# Mutating a minibinder against a CheW-like protein

The target is a CheW-like domain-containing protein from Pseudomonadota.

Target sequence: MTKNLSASKEVVMEMVAVGGASTEQRSWPGQYLIVQLQGEAFGLDISSVREIIAYIVPTQIPMMPDFVVGVINLRGQVVPVIDMARRFGRPTTQIHKRSCIIILDLQDGHSRQRLGVVVDAVNEVLEFTAEQIEAAPQFGAGLRTEFIRGMGKVAGSFMILLEMGRVLSLEEMSALSAVAAEADAIGAVDSGS

Starting binder sequence: LLMLEWLKQNMDEPEKAFKIFKKIMENAMRKYKEQGDYEKLEEAEKYYEETKKEFFKELEKNQ

The two are predicted to dock like this:
Amino acid sequence: MTKNLSASKEVVMEMVAVGGASTEQRSWPGQYLIVQLQGEAFGLDISSVREIIAYIVPTQIPMMPDFVVGVINLRGQVVPVIDMARRFGRPTTQIHKRSCIIILDLQDGHSRQRLGVVVDAVNEVLEFTAEQIEAAPQFGAGLRTEFIRGMGKVAGSFMILLEMGRVLSLEEMSALSAVAAEADAIGAVDSGS
Amino acid sequence: LLMLEWLKQNMDEPEKAFKIFKKIMENAMRKYKEQGDYEKLEEAEKYYEETKKEFFKELEKNQ
Repeated sequence: MTKNLSASKEVVMEMVAVGGASTEQRSWPGQYLIVQLQGEAFGLDISSVREIIAYIVPTQIPMMPDFVVGVINLRGQVVPVIDMARRFGRPTTQIHKRSCIIILDLQDGHSRQRLGVVVDAVNEVLEFTAEQIEAAPQFGAGLRTEFIRGMGKVAGSFMILLEMGRVLSLEEMSALSAVAAEADAIGAVDSGS
Repeated sequence: LLMLEWLKQNMDEPEKAFKIFKKIMENAMRKYKEQGDYEKLEEAEKYYEETKKEFFKELEKNQ
């Protein structure tokens, strides 16, 4: 086995980030919004976070994967909403008083895509230096590796830092965006806003 | 002011909740300024100030 494989992977990752016109790779060290999913903490790159809203019941969409909760009307914009725990293959999130929706702006190479994700709570914003972030393990994290940006070291333990741009495939994002645009065009979603 | 409703749900730790809200809004405003999108920057500044005003109004009621 050679070190060249690891170096090649790292170079490819950097070239992809540059080619995507995203600053997410350059903000790998930096500020993360810490959220809770079923008792486990995860970090989201704050540069992708547009807004946090109290949970409002999304309008359900037929014929979508089970991790798709529906769509919401956010100040006249229709935004698709997913259950992050369900996307990770965990039980469906139970809604309670601290539940909320994180509104993300994600770059998919074509345009910005707006996505809501349901979480159990928002805890804080933490900053991680490059020395505090380690590469994702190949196994043992309990998530698909493409969902993981890295492992952030805090208080002697590690938390998963998510790569939100990879949680949904291009096909999934395109399908959700199309459904949201159709719902917006016909005025099918009334807002709790 | 949908972020206001989230802030209201977090009144048990109001300083912590507001700090999170402020960081998110500062990030958004910085990005609009860097992009030269001054219309969205002005909207974000107005949204921030209105939400802040209403939040502290609610905080006083809950004391």

All structures and binding outcomes here are computational predictions, and none has been measured.

## Helix 2 and the binder's N-terminus

Problem: Binder Lys23, in helix 2, rests against target Val125. What does K23Y do?

Solution: The mutant ranks worse, so the starting sequence remains the working design. Tyr23 keeps the contact and also reaches target Gln31 and Ile46, while binder Asn10 loses a hydrogen bond to target Arg98. The local contacts do not explain the loss.

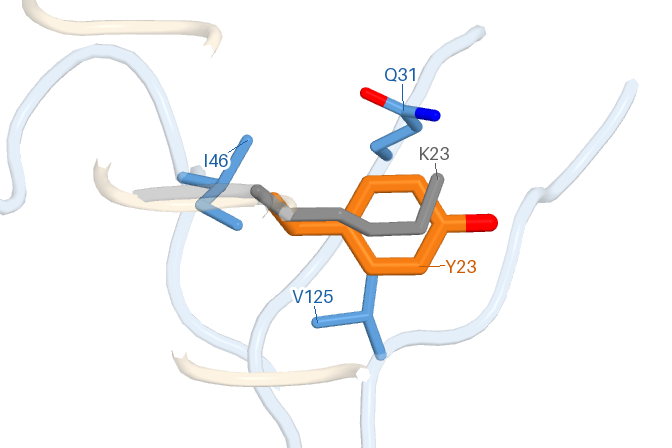
K23Y, with the old side chain in gray, the new one in orange, and target Gln31, Ile46 and Val125 in blue. In every panel, a dashed line is a polar contact in that particular model; some don't hold up in repeat predictions, and the text doesn't count them.

Problem: In helix 1, binder Leu2 lies against target Ile53 and Leu74. How does L2N fare?

Solution: It is a predicted loss, and Leu2 stays. Asn2 touches only target Ile53. A short polar amide probably suits this hydrophobic patch less well, and a new salt bridge from binder Glu13 to target Arg98 does not compensate.

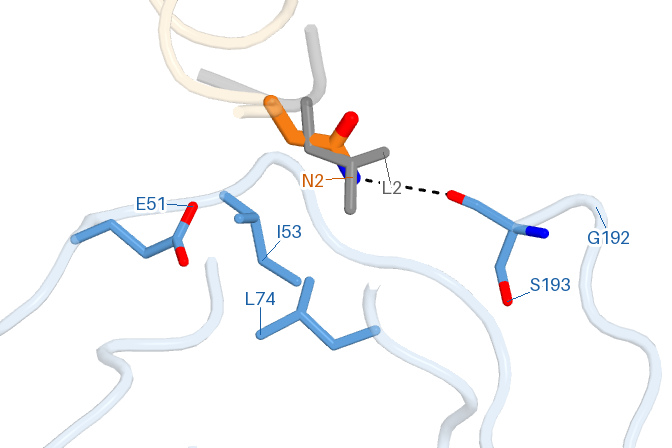
L2N beside target Glu51, Ile53 and Leu74.

## The loop and the helix ends

Problem: Asn10, in the binder's loop, hydrogen-bonds to target Arg98, while Gln35 in helix 2 has no consistent partner on the target. What follows from N10Y+Q35E?

Solution: The modelled interface improves, and both mutations enter the working design. Tyr10 lies against target Arg98, and Glu35 forms a salt bridge with target Arg112. Aromatic packing, charge pairing or both could be responsible, since this mutant cannot separate them.

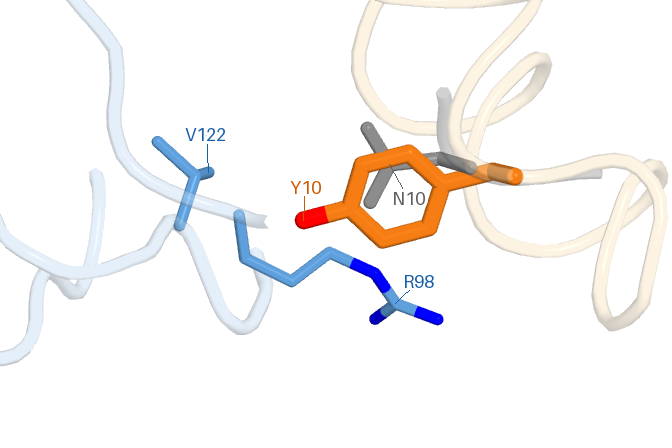
N10Y with target Arg98 and Val122.

Problem: Binder Leu2 now contacts target Ile53 and Ile56. What is the effect of L2M?

Solution: The calculation disfavors it, and Leu2 is retained. Met2 touches target Ile53 and Leu74 but not Ile56. Because both asparagine and methionine rank below leucine, its branched shape may matter as well as its hydrophobicity.

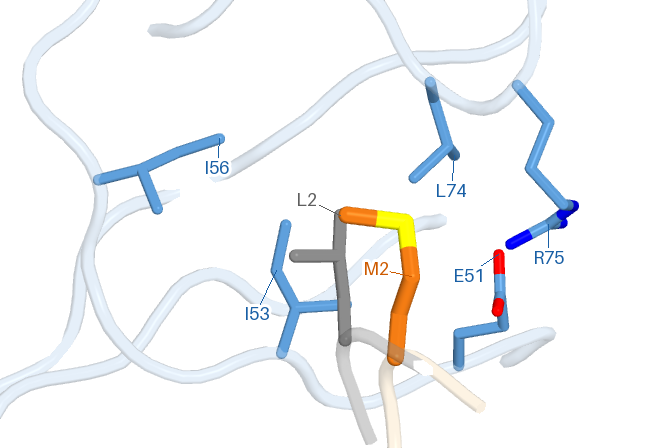
L2M near target Ile53, Ile56 and Leu74.

Problem: Binder Asp12, also in the loop, forms a salt bridge with target Arg98. How does D12V compare?

Solution: It ranks far worse and is discarded. Val12 makes no lasting contact with the target. The likely cause is removal of the negative charge that pairs with the arginine, an interaction valine cannot replace.

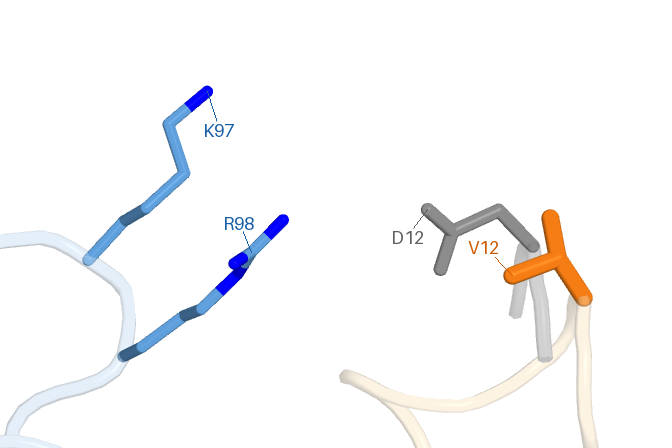
D12V with target Lys97 and Arg98.

Problem: Binder Asp12 and Glu35 pair with target Arg98 and Arg112, respectively. What happens with D12L+E35I?

Solution: The predicted loss is large, and both acids stay. Neither new side chain holds a contact with the target, and the binder shifts. Its Tyr10 gains contacts with target Arg98 and Cys100, but its Leu2 leaves target Ile53, and its Trp6 and Ile20 leave target Val122. The missing salt bridges are a plausible cause, although the share due to E35I is unknown because replacing Asp12 alone can be very costly.

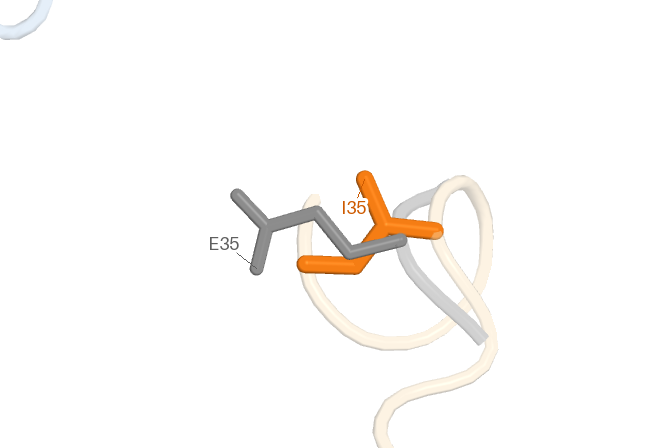
E35I, with the old binder superimposed on the new pose and no target residue near enough to draw.

## Around target Ile46 and Arg98

Problem: Binder Asn27, in helix 2, sits against target Ile46 and hydrogen-bonds to its backbone. Where does N27H rank?

Solution: It ranks worse than the working design, which is unchanged. His27 still touches target Ile46 but hydrogen-bonds to target Gln31 instead. Helix 1 gains some packing, while binder Ile24, Tyr32 and Glu35 lose their respective contacts with target Leu33, Arg114 and Arg112. The ring may alter how helix 2 is seated.

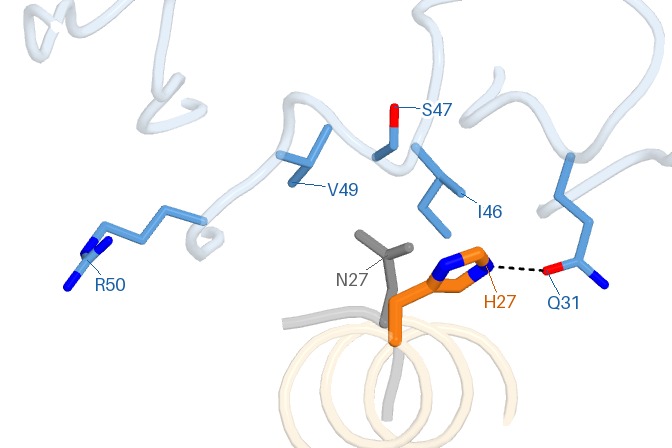
N27H among target Gln31, Ile46 and Ser47.

Problem: Binder Lys16, early in helix 2, only grazes target Asn123. Does K16R change the ranking?

Solution: It is predicted to be deleterious, so Lys16 remains. Arg16 hydrogen-bonds to the backbone of target Asn123 but brings its positive charge close to target Arg98. Repulsion may outweigh the new bond, and binder Ile24 and Tyr32 again lose touch with target Leu33 and Arg114.

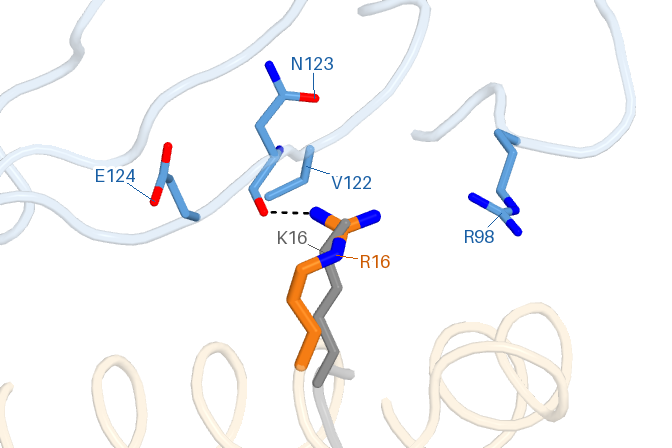
K16R with target Arg98, Asn123 and Glu124.

Problem: D12W puts a large aromatic side chain where binder Asp12 pairs with target Arg98. What is the result?

Solution: The modelled interface deteriorates, though less than with valine, and Asp12 is kept. Trp12 merely brushes the arginine. Tryptophan can stack against a positive group, but here it seems a poor substitute for a salt bridge.

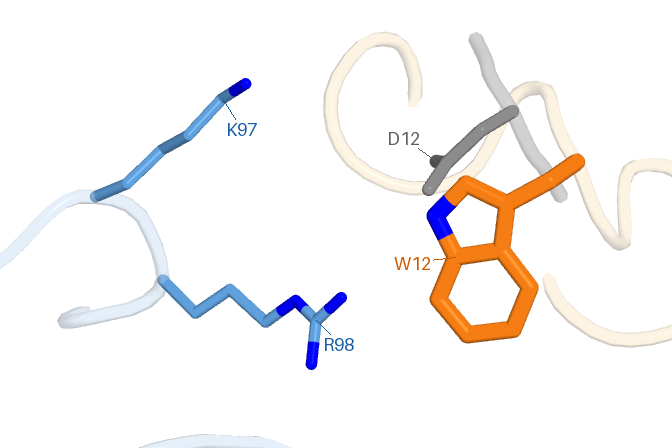
D12W beside target Lys97 and Arg98.

Problem: Binder Glu5, in helix 1, has marginal contact with target Ala54, and binder Asn27 both touches target Ile46 and bonds to its backbone. How does E5F+N27V fare?

Solution: It is strongly disfavored by the calculation, and neither mutation is kept. Phe5 still hardly meets target Ala54. Val27 lies against target Ile46 and Ser47, but its side chain cannot hydrogen-bond. Binder Ile24 and Tyr32 also lose target Leu33 and Arg114. The missing backbone bond, shared with N27H, is a possible cause, but E5F may contribute.

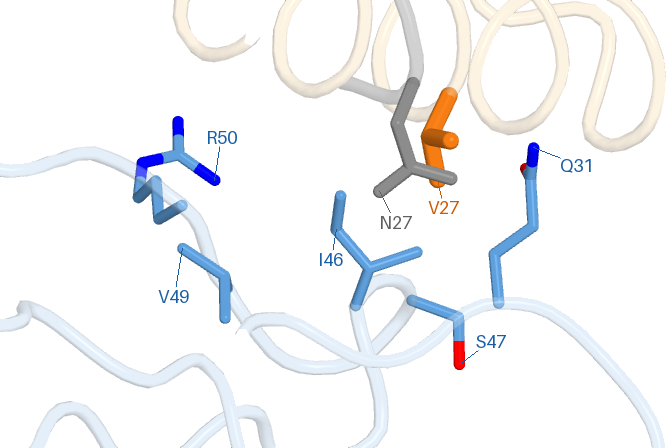
N27V near target Ile46, Ser47 and Val49.

## Facing the target's strands

Problem: Binder Ala44, in helix 3, makes no persistent contact with the target. What does A44E do?

Solution: It gives a predicted gain and joins the working design. Glu44 forms salt bridges with target Arg50 and Arg75, suggesting that the longer, acidic side chain reaches a positive patch that alanine cannot use. Binder Tyr47 also gains packing and a hydrogen bond with target Glu51. Binder Asn27 loses its bond to the backbone of target Ile46, so that bond appears dispensable in this setting.

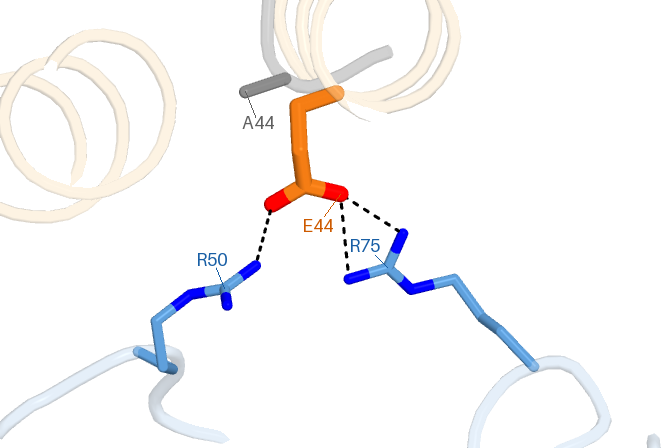
A44E with target Arg50 and Arg75.

Problem: Binder Ile20, in helix 2, leans on target Glu124 and Val125. How does the one-carbon trim I20V compare?

Solution: It is predicted to be neutral, and the working design keeps Ile20. Val20 holds target Glu124 but not Val125, while binder Ile24 regains target Leu33. These small packing changes may offset each other.

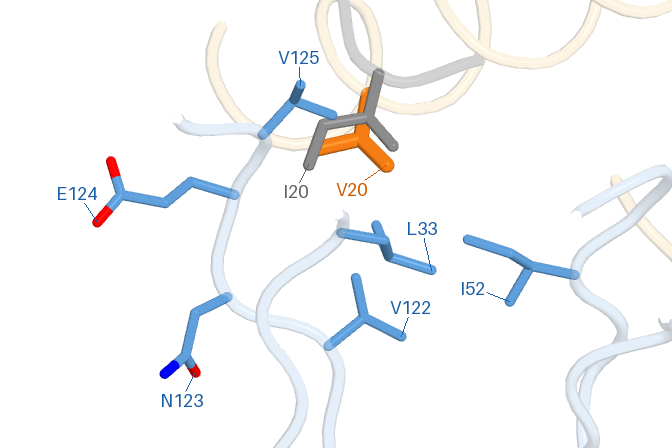
I20V among target Leu33, Glu124 and Val125.

Problem: Binder Met3, in helix 1, lies across target Glu51 and Ile52. What comes of M3F?

Solution: The calculation favors it, and Phe3 is carried forward. It touches the same target residues, while binder Trp6 loses target Ala54. The contacts alone do not explain the gain, though a broad, rigid ring may cover this strand better than flexible methionine.

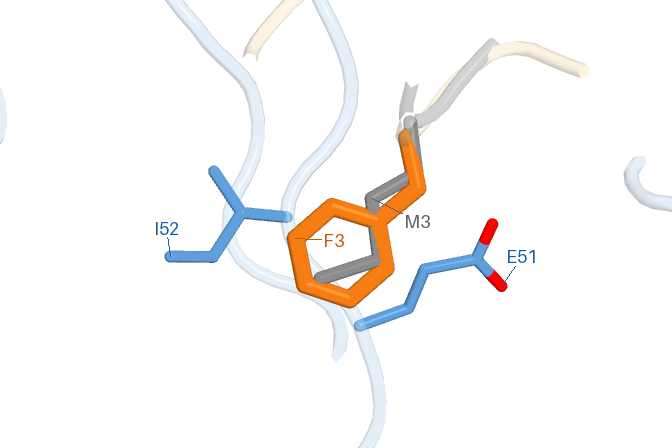
M3F beside target Glu51 and Ile52.

## Helix 1 and its adjoining loop

Problem: Binder Tyr10 now rests on target Arg98 and hydrogen-bonds to the backbone of target Val122. What happens when Y10N restores the starting residue?

Solution: The mutant ranks about the same, and Tyr10 stays. Asn10 makes only glancing contact with target Arg98, so the tyrosine's interactions seem to add little. This points to Q35E as the likelier source of the gain from N10Y+Q35E, although the design has since changed elsewhere.

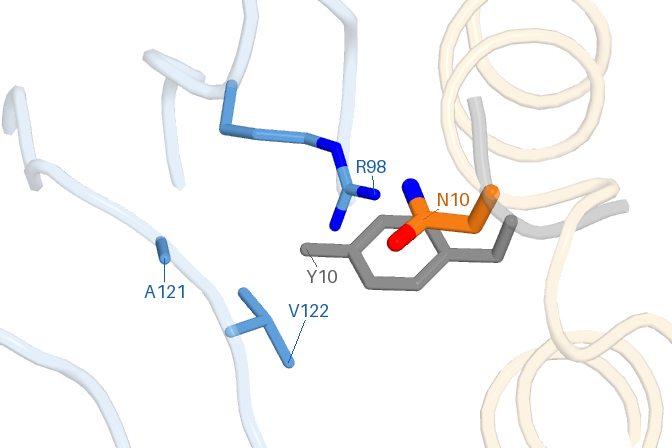
Y10N with target Arg98, Ala121 and Val122.

Problem: Binder Leu2 contacts target Ile53 and Ile56, and binder Phe3 covers target Glu51 and Ile52. Where does L2Q+F3M rank?

Solution: It ranks worse and is not adopted. Gln2 keeps target Ile53 and bonds to the backbone of target Asn73, but leaves Ile56. Met3 retains the partners of Phe3. Either mutation could contribute, since one undoes a predicted gain and the other replaces a leucine that has outranked each alternative.

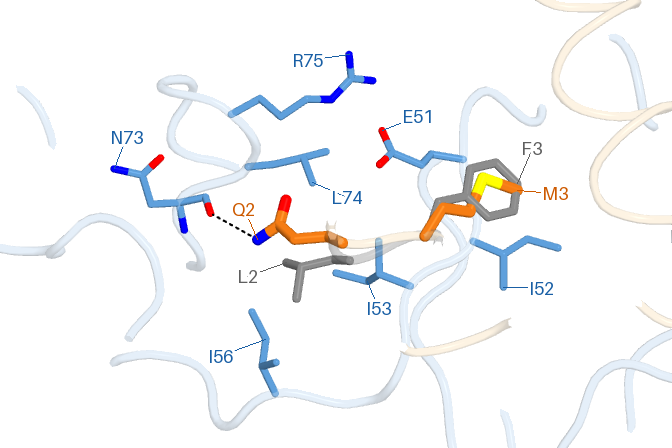
L2Q+F3M near target Glu51, Ile52, Ile53, Ile56 and Asn73.

## The whole interface

The best design overall carries M3F+N10Y+Q35E+A44E. It ranks far better than the start, and its interface is predicted with confidence.

Final binder sequence: LLFLEWLKQYMDEPEKAFKIFKKIMENAMRKYKEEGDYEKLEEEEKYYEETKKEFFKELEKNQ

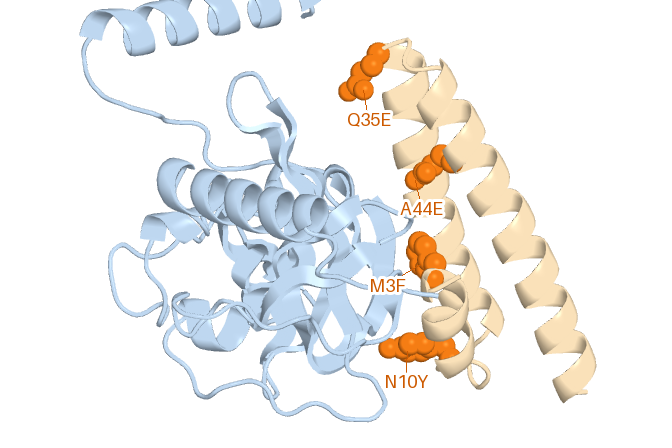
The final complex, with the target in pale blue, the binder in pale orange, and side chains that differ from the start as orange spheres.

Against this target, the predictions favor a hydrophobic center bordered by acids that meet arginines. In the center, they prefer leucine at binder position 2, against target Ile53 and Ile56, and phenylalanine at position 3, over target Glu51 and Ile52. Binder Trp6 and Ile24 also pack around target Ile52, though neither is tested by mutation.

At the border, the predictions favor binder Asp12 opposite target Arg98 and binder Glu44, which pairs with target Arg75 in the final model. Support for binder Glu35 opposite target Arg112 is less direct. Binder position 10 accepts tyrosine or asparagine, and position 20 accepts isoleucine or valine.

On the binder, the calculation argues against replacing Asp12 with a hydrophobic residue, putting arginine at position 16 close to target Arg98, or exchanging Lys23 for tyrosine or Asn27 for histidine. Several of these mutants add contacts and still rank worse, so a new contact should be weighed against the charge pairing and packing that the design gives up.